Interviewer: How does a binder grip a site where greasy side chains sit among lysines and glutamates, and exposed backbone needs hydrogen-bond partners? That is the problem posed by PqqD, the pyrroloquinoline quinone biosynthesis peptide chaperone from Pseudomonadota.

The target is: MSETITITAENIIEISPMYLFRWEEPQQAYVLLYPEGIVKVNETGAEILKLCDGINTVSEVITKLNDKYSTDVTESINKFLEVAHAKGWVRIKS

The starting nanobody is: EVQLQASGGGLVQAGGSLRLSCAASGSISSNYDMAWYRQSPGKERELVAKSIFLAEEIADSVKGRFTISNDAAKNTVDLQMNSLKPEDTAVYYCNAHRVNYRRRRSSGPDVWGQGTQVTVSS

Computed backbone of the complex, before any changes:
Amino acid sequence: MSETITITAENIIEISPMYLFRWEEPQQAYVLLYPEGIVKVNETGAEILKLCDGINTVSEVITKLNDKYSTDVTESINKFLEVAHAKGWVRIKS
Amino acid sequence: EVQLQASGGGLVQAGGSLRLSCAASGSISSNYDMAWYRQSPGKERELVAKSIFLAEEIADSVKGRFTISNDAAKNTVDLQMNSLKPEDTAVYYCNAHRVNYRRRRSSGPDVWGQGTQVTVSS
Repeated sequence: MSETITITAENIIEISPMYLFRWEEPQQAYVLLYPEGIVKVNETGAEILKLCDGINTVSEVITKLNDKYSTDVTESINKFLEVAHAKGWVRIKS
Repeated sequence: EVQLQASGGGLVQAGGSLRLSCAASGSISSNYDMAWYRQSPGKERELVAKSIFLAEEIADSVKGRFTISNDAAKNTVDLQMNSLKPEDTAVYYCNAHRVNYRRRRSSGPDVWGQGTQVTVSS
């Protein structure tokens, strides 16, 4: 059955079609919308999800955000992508 | 071993605010998702809000009114409840859910705090 699935630097990640990702004025945050509720993401989570476009590799997401924040956020990005994948918020595009 | 202690419940008038706090004994690491659930008489326990790395899952019935927050220094997870309505009346439970995100599965039994009663009068 399914073993541990590890996201690699070469993977391309996209937001799951089960969710609608957008800015929500009442929440003053980016959210993933689904029928029973919302996933409200903080600024860093939102910036990661904006780059999960089915085009960027994980390596490119990391490079772009390390440049944006002028600091090494690699560990946070990898952890968030693992969480998001486990929760079904994102999927690995073959 | 993690143990949870919820506090902050009480009686409040509609439109009011209340802050619940969940103190954990032992280390709450990144291996736990912390949450608040509630249960009204005759209904099943439902998720109110769950704190996840860089994100929060929030029930539709409380979005815009309730906020979950972590304080790593105090080892607490709080639920700020604003614009309270009589239908928010329930016993509120703090929960820690051990996770292994690399395996896409829960990695152990949940830990539950004792409930704290919130009563919202009109």

Designer: Its CDR2 loop runs along a target strand and reaches the neighbouring helices, flanked by CDR1 and CDR3. Structures and binding effects alike come from evaluating computer-modelled interfaces, not from measurement. Numbering is sequential along each chain, and the template means the best design so far.

Interviewer: The binder's D33, in CDR1, forms a salt bridge with target K87. Does D33S enhance predicted binding?

Designer: No, it reduces it greatly, and the model finds no reliable pose. Serine is short and uncharged, so the lysine presumably loses an important partner. The starting design remains the template.

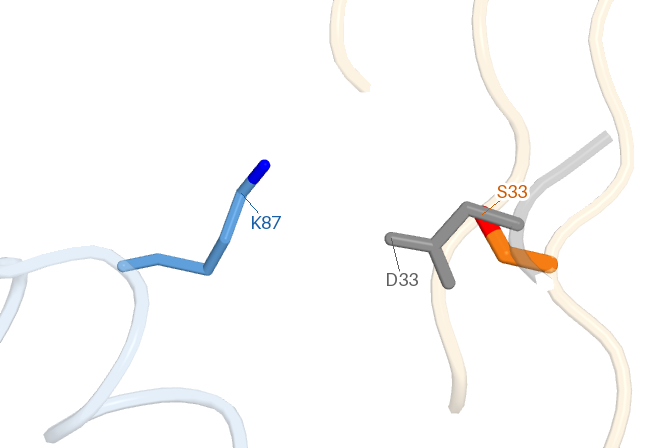
D33S beside target K87, with the old side chain gray, the new one orange and target residues blue. Here and below, any dashes link polar atoms that lie close in one sampled model; the discussion ignores those that don't recur across predictions.

Interviewer: Take I52Y in CDR2 with Y101F and R103Y in CDR3. I52 rests on target K87 and W89, Y101 on E82, V83, A86 and K87, and R103 grazes T4. Would this be a step backward?

Designer: No, predicted binding more or less stands still, so the template stays. Y52 adds target V83 and Y103 meets T6, while F101 has no stable contact. Gains and losses may cancel.

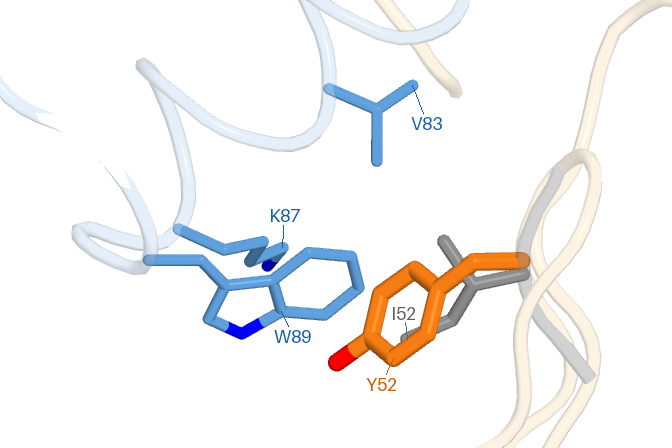
I52Y with target V83, K87 and W89.

Interviewer: Consider F53L, L54I and R103W. In CDR2, F53 lies against target S76, K79 and F80, while L54 contacts N42, T44, G45 and F80 and pairs backbones with N42. R103 grazes T4. Is binding preserved, improved or reduced?

Designer: Sharply reduced in the prediction, with no trustworthy pose. Losing the ring or branching the chain near the backbone could spoil CDR2's fit, but the replacements can't be separated. None is kept.

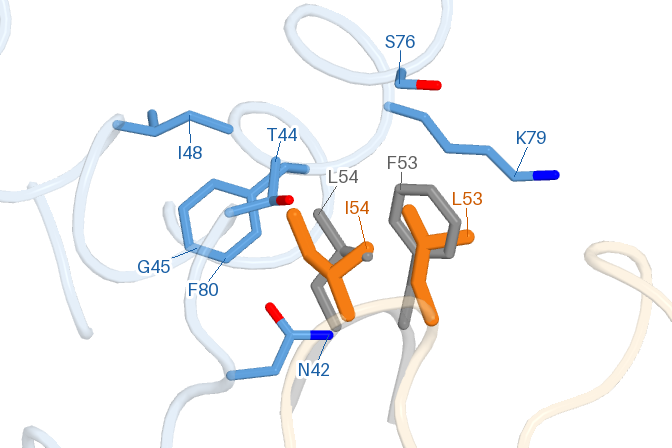
L54I and F53L with target N42, T44, G45, S76, K79 and F80.

Interviewer: Now F53Y, E56D and R103L. F53 covers target S76, K79 and F80; E56, in CDR2, has a salt bridge and a backbone hydrogen bond with K40; R103 skims T4. Any binding penalty?

Designer: None; the prediction is a bonus, and this becomes the template. Y53 keeps the ring's packing and hydrogen-bonds to target S76, which may help. D56 retains only the backbone bond, and L103 brushes T4 and I5. The credit belongs to the set.

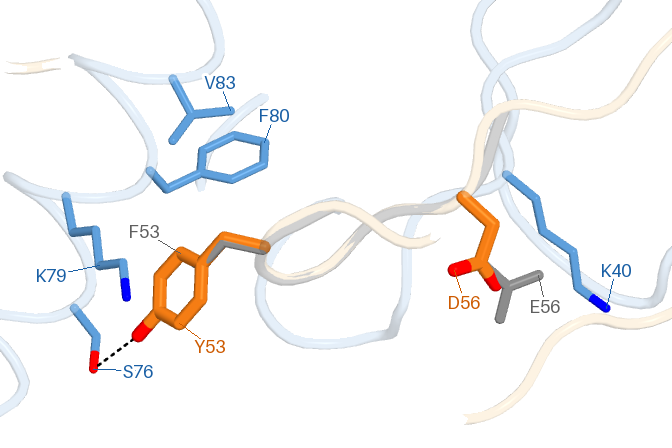
F53Y and E56D with target K40, S76, K79, F80 and V83.

Interviewer: Classify S30D, L54G and I58F: enhancing, neutral or detrimental? S30, in CDR1, now just brushes target K79. L54 nestles among N42, T44, G45 and F80. I58, in CDR2, pairs backbones with I38 and leans on I38 and K40.

Designer: Detrimental to predicted affinity, so they are dropped. D30 gains a salt bridge to target K79, but G54 keeps only its backbone bond, F58 leaves K40, and Y53 leaves S76. Lost packing probably outweighs the added charge pair.

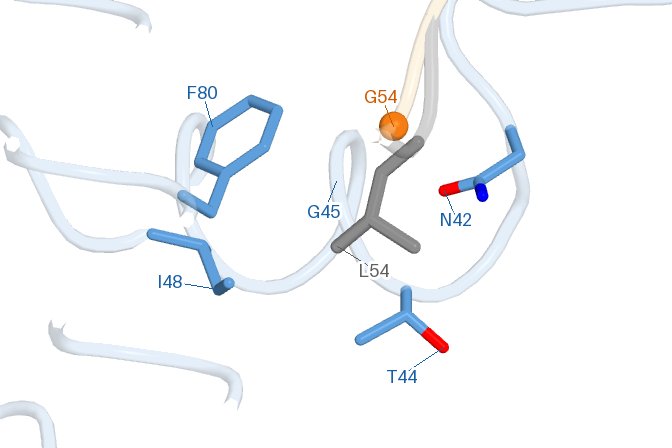
L54G with target N42, T44, G45, I48 and F80.

Interviewer: Y53 hydrogen-bonds to target S76 and covers K79 and F80. A59, in CDR2, grazes E36 and G37, and L103 grazes T4 and I5. With Y53A, A59I and L103W, is binding tighter or looser than the template's?

Designer: Far looser, by prediction, and no dependable pose emerges, so the template stays. Removing the ring is a plausible cause, though either bulkier replacement could contribute.

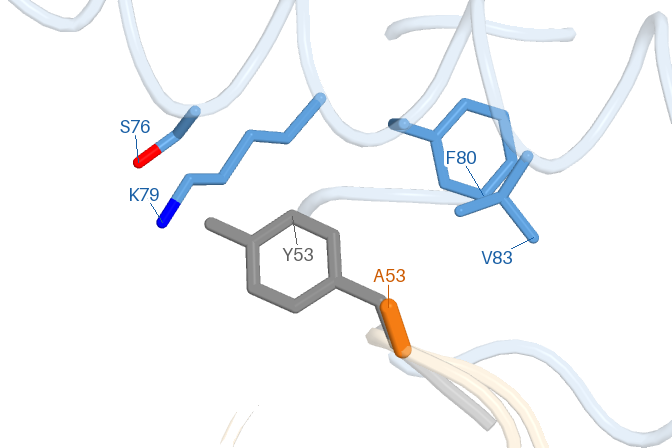
Y53A with target S76, K79, F80 and V83.

Interviewer: The binder's D56 holds target K40 backbone to backbone. Does D56N enhance binding?

Designer: No, predicted binding falls, and we keep aspartate. The backbone bond survives, and the binder's D33 regains a bridge to K87 that the template lacks. The contacts don't explain the loss, though negative charge near K40 may matter.

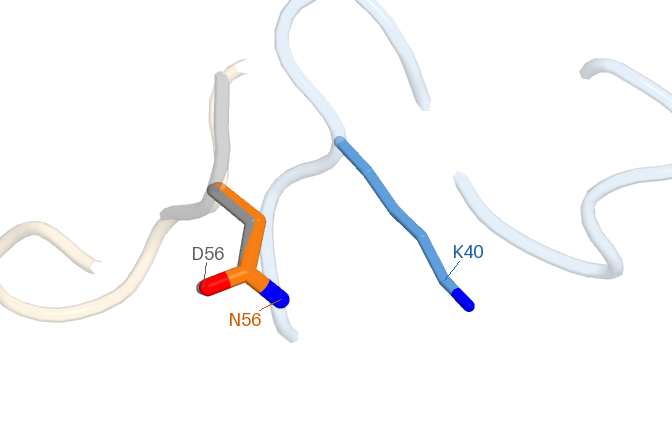
D56N beside target K40.

Interviewer: Would D56E, restoring the original residue at that same backbone contact, be a step backward?

Designer: Yes, modelled binding worsens, so D56 stays. Glutamate keeps the backbone bond without bridging to target K40, and K87 switches partners from the binder's E57 to D33. Charge alone seems insufficient; the shorter acid suits this template.

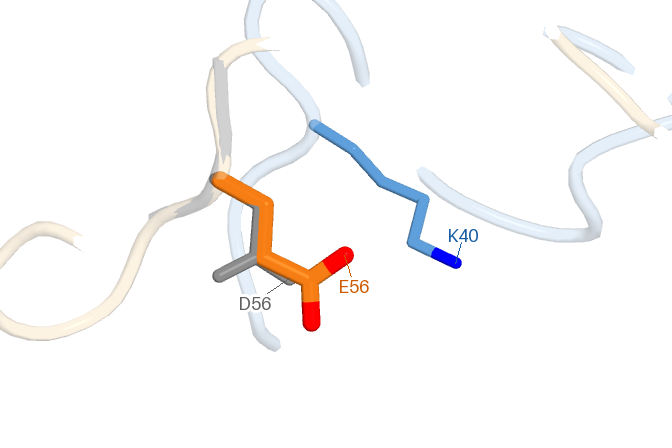
D56E beside target K40.

Interviewer: In the template, Y101 lies across target V83, A86 and K87. Is binding preserved, improved or reduced following Y101S?

Designer: Reduced, the model predicts, and tyrosine stays. Serine makes no lasting contact, probably because it is too small to cover that helix face.

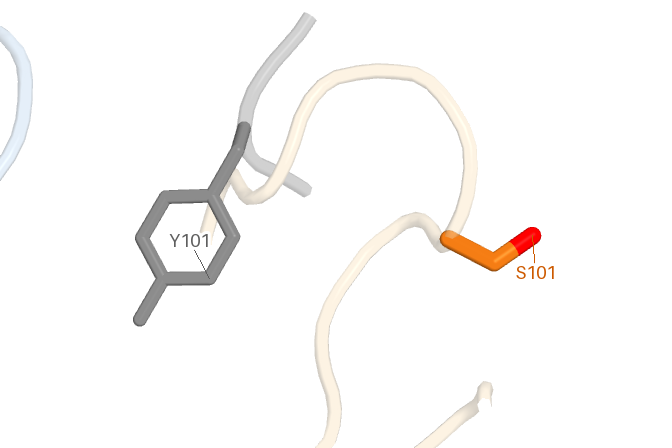
Y101S, with the old binder laid onto the new pose and no target residue close enough to draw.

Interviewer: Any penalty from D56S, I58V and Y101D together? D56 pairs with target K40's backbone, I58 pairs with I38 and leans on I38 and K40, and Y101 covers V83, A86 and K87.

Designer: Yes, a heavy predicted penalty, leaving the template unchanged. Both backbone bonds persist, but V58 loses its packing and D101 merely grazes target E82, a like charge. Backbone pairing apparently needs support from side chains.

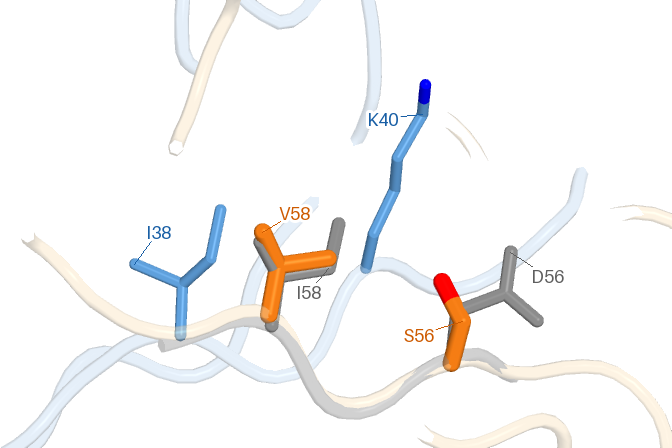
I58V and D56S with target I38 and K40.

Interviewer: The binder's D33 has no stable target contact in this template. How would you classify D33E?

Designer: Enhancing, in the prediction, and it becomes the template. E33 forms a salt bridge with target K87, while the binder's E57 gives up its own. The extra methylene probably lets the carboxylate reach the lysine more easily.

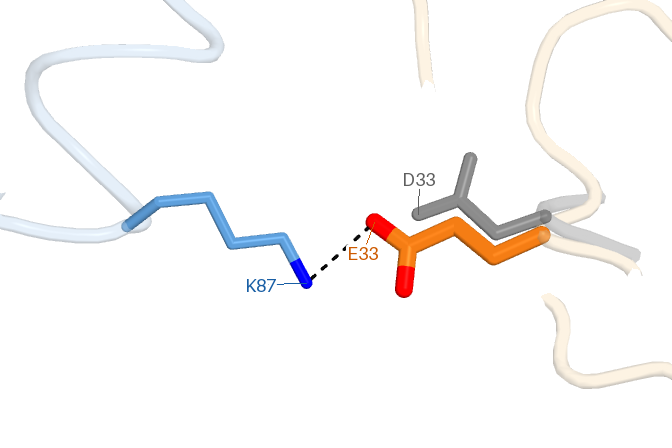
D33E beside target K87.

Interviewer: What about L54P, A55Y and R104Y? L54 packs around target N42 and F80 and bonds to N42's backbone. A55, in CDR2, sits against V41 and W89. R104, in CDR3, contacts I5 and A86 and hydrogen-bonds to H85's backbone. Tighter or looser?

Designer: Predicted to be much looser, with no credible pose, so none carries forward. Proline lacks a backbone NH, tyrosine may crowd alanine's niche, and arginine's hydrogen bond could be lost. Any of these might be responsible.

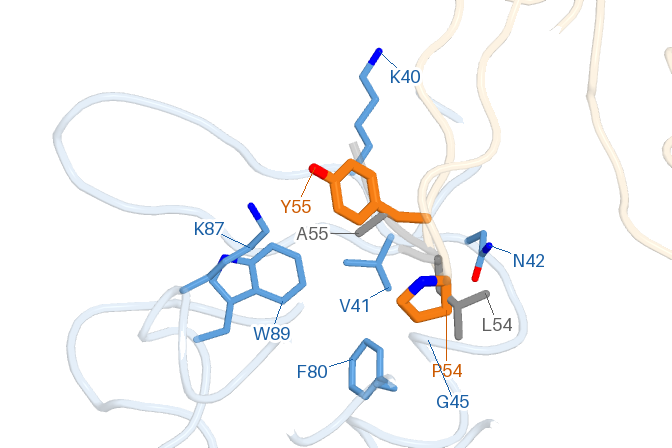
L54P and A55Y with target V41, N42, G45, F80 and W89.

Interviewer: N31, in CDR1, has no steady partner, Y101 covers target E82, V83 and A86, and L103 skims S2, E3 and T4. Do N31Q, Y101F and L103H enhance binding?

Designer: No, they reduce it in the model, and the template stays. Q31 and H103 find no stable partner, F101 retains only target V83, and R104 slips off A86. Phenylalanine again covers less than tyrosine, though it isn't tested alone.

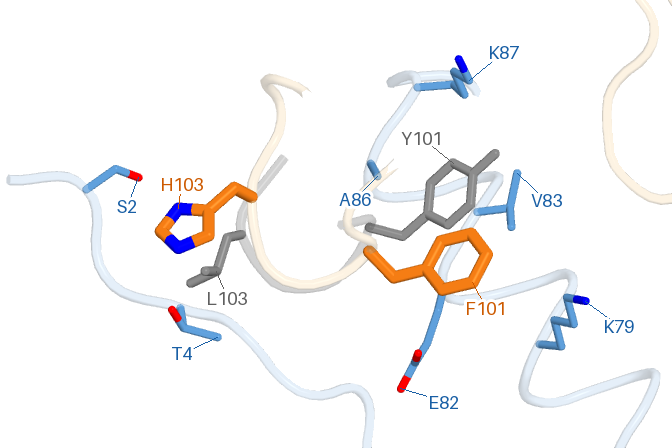
Y101F and L103H with target T4, E82, V83, A86 and K87.

Interviewer: Would S29D, L54M and E57I be a step backward? S29, in CDR1, has no stable contact. L54 meets target N42, T44, G45 and F80. E57, in CDR2, only brushes Y34, I38, V39, K87 and W89.

Designer: No, a predicted step forward, giving a new template. M54 keeps the backbone bond and trades target G45 for S76, and I57 settles on W89. D29 has no steady partner, but N31 now hydrogen-bonds to K79. A flexible methionine and a greasier neighbour for tryptophan may help, although neither is isolated.

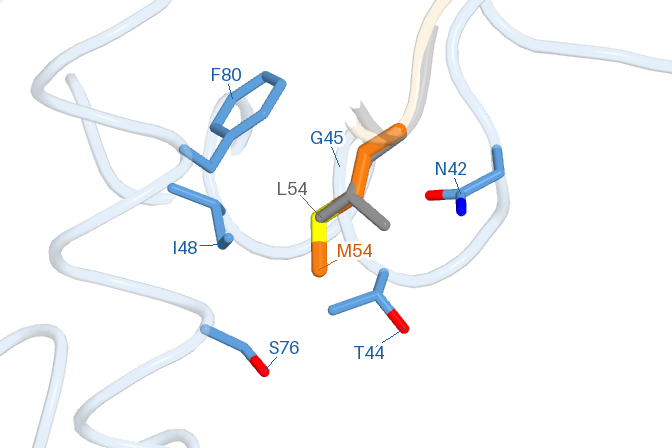
L54M with target N42, T44, G45, S76 and F80.

Interviewer: Take E33D, Y53L and R102F. E33 bridges to target K87, Y53 bonds to S76 and covers K79 and F80, and R102, in CDR3, touches T4 and bridges to E82. Is binding preserved, improved or reduced?

Designer: Greatly reduced, as computed, so the template holds. D33 still bridges to target K87, but L53 leaves S76 and F80, touching K79 and V83 instead. F102 lies on T4 and T6 without the E82 bridge. The losses at 53 and 102 are plausible causes.

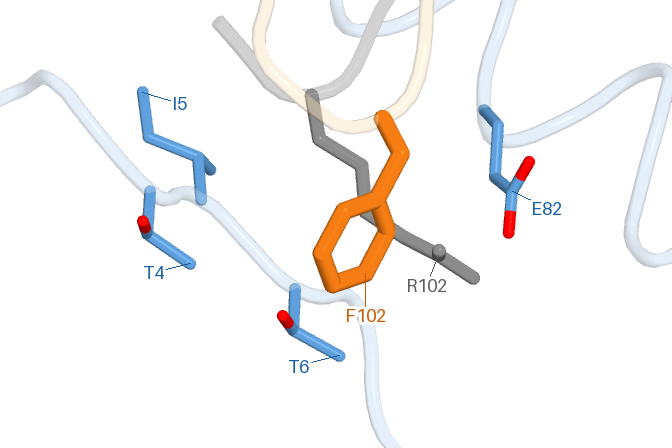
R102F with target T4, I5, T6 and E82.

Interviewer: Any penalty from M54R, Y101K and L103I? M54 meets target N42, T44, S76 and F80, Y101 covers E82, V83 and A86, and L103 rests on T4.

Designer: Yes, a large predicted one, and the pose changes. R54 and K101 have no stable contacts, and I103 grazes target I15 and D53, away from the site. Positive charges probably suit these packing positions poorly, especially near the target's lysines. The set is dropped.

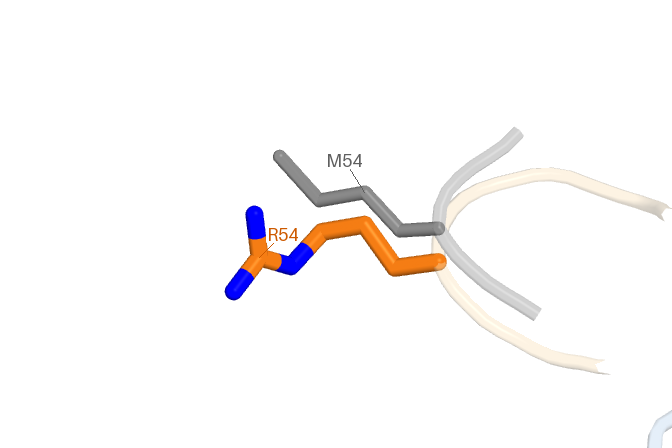
M54R, with the old binder laid onto the new pose and no target residue close enough to draw.

Interviewer: Which design comes out best overall?

Designer: The one carrying S29D, D33E, F53Y, L54M, E56D, E57I and R103L. It is predicted to bind far better than the start, with a confidently modelled interface.

Its sequence is: EVQLQASGGGLVQAGGSLRLSCAASGSIDSNYEMAWYRQSPGKERELVAKSIYMADIIADSVKGRFTISNDAAKNTVDLQMNSLKPEDTAVYYCNAHRVNYRLRRSSGPDVWGQGTQVTVSS

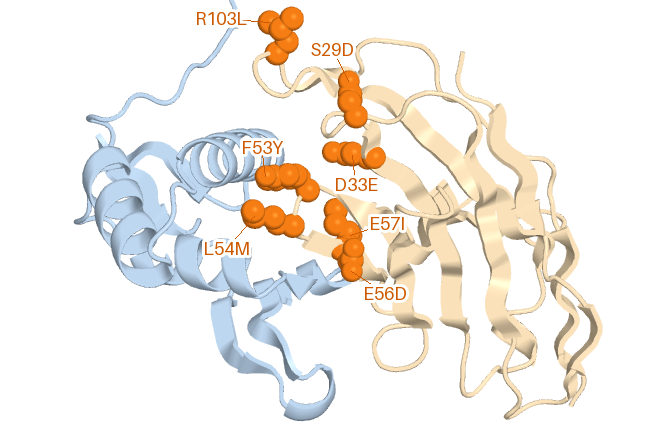
The whole final complex, with the target pale blue, the binder pale orange and side chains that differ from the start as orange spheres.

Interviewer: What does this target want from a binder?

Designer: The predictions favor backbone pairing from binder positions 54, 56, 58 and 60 to target N42, K40, I38 and E36, supported by nonpolar packing. That means methionine or leucine at 54, alanine at 55, and isoleucines at 52 and 57 against target W89 and at 58 against I38. They favor tyrosines at 53 and 101 across the target helix, glutamate at 33 for target K87, and aspartate at 56. Arginines at 102 and 104 engage target E82 and the H85 backbone, though neither is tested alone.

The clearest things to avoid are serine at 33 or 101, and asparagine or glutamate at 56. On evidence from combined replacements, the predictions also disfavor losing the ring at 53, shrinking 54 or 58, proline at 54, and charge at 54 or 101.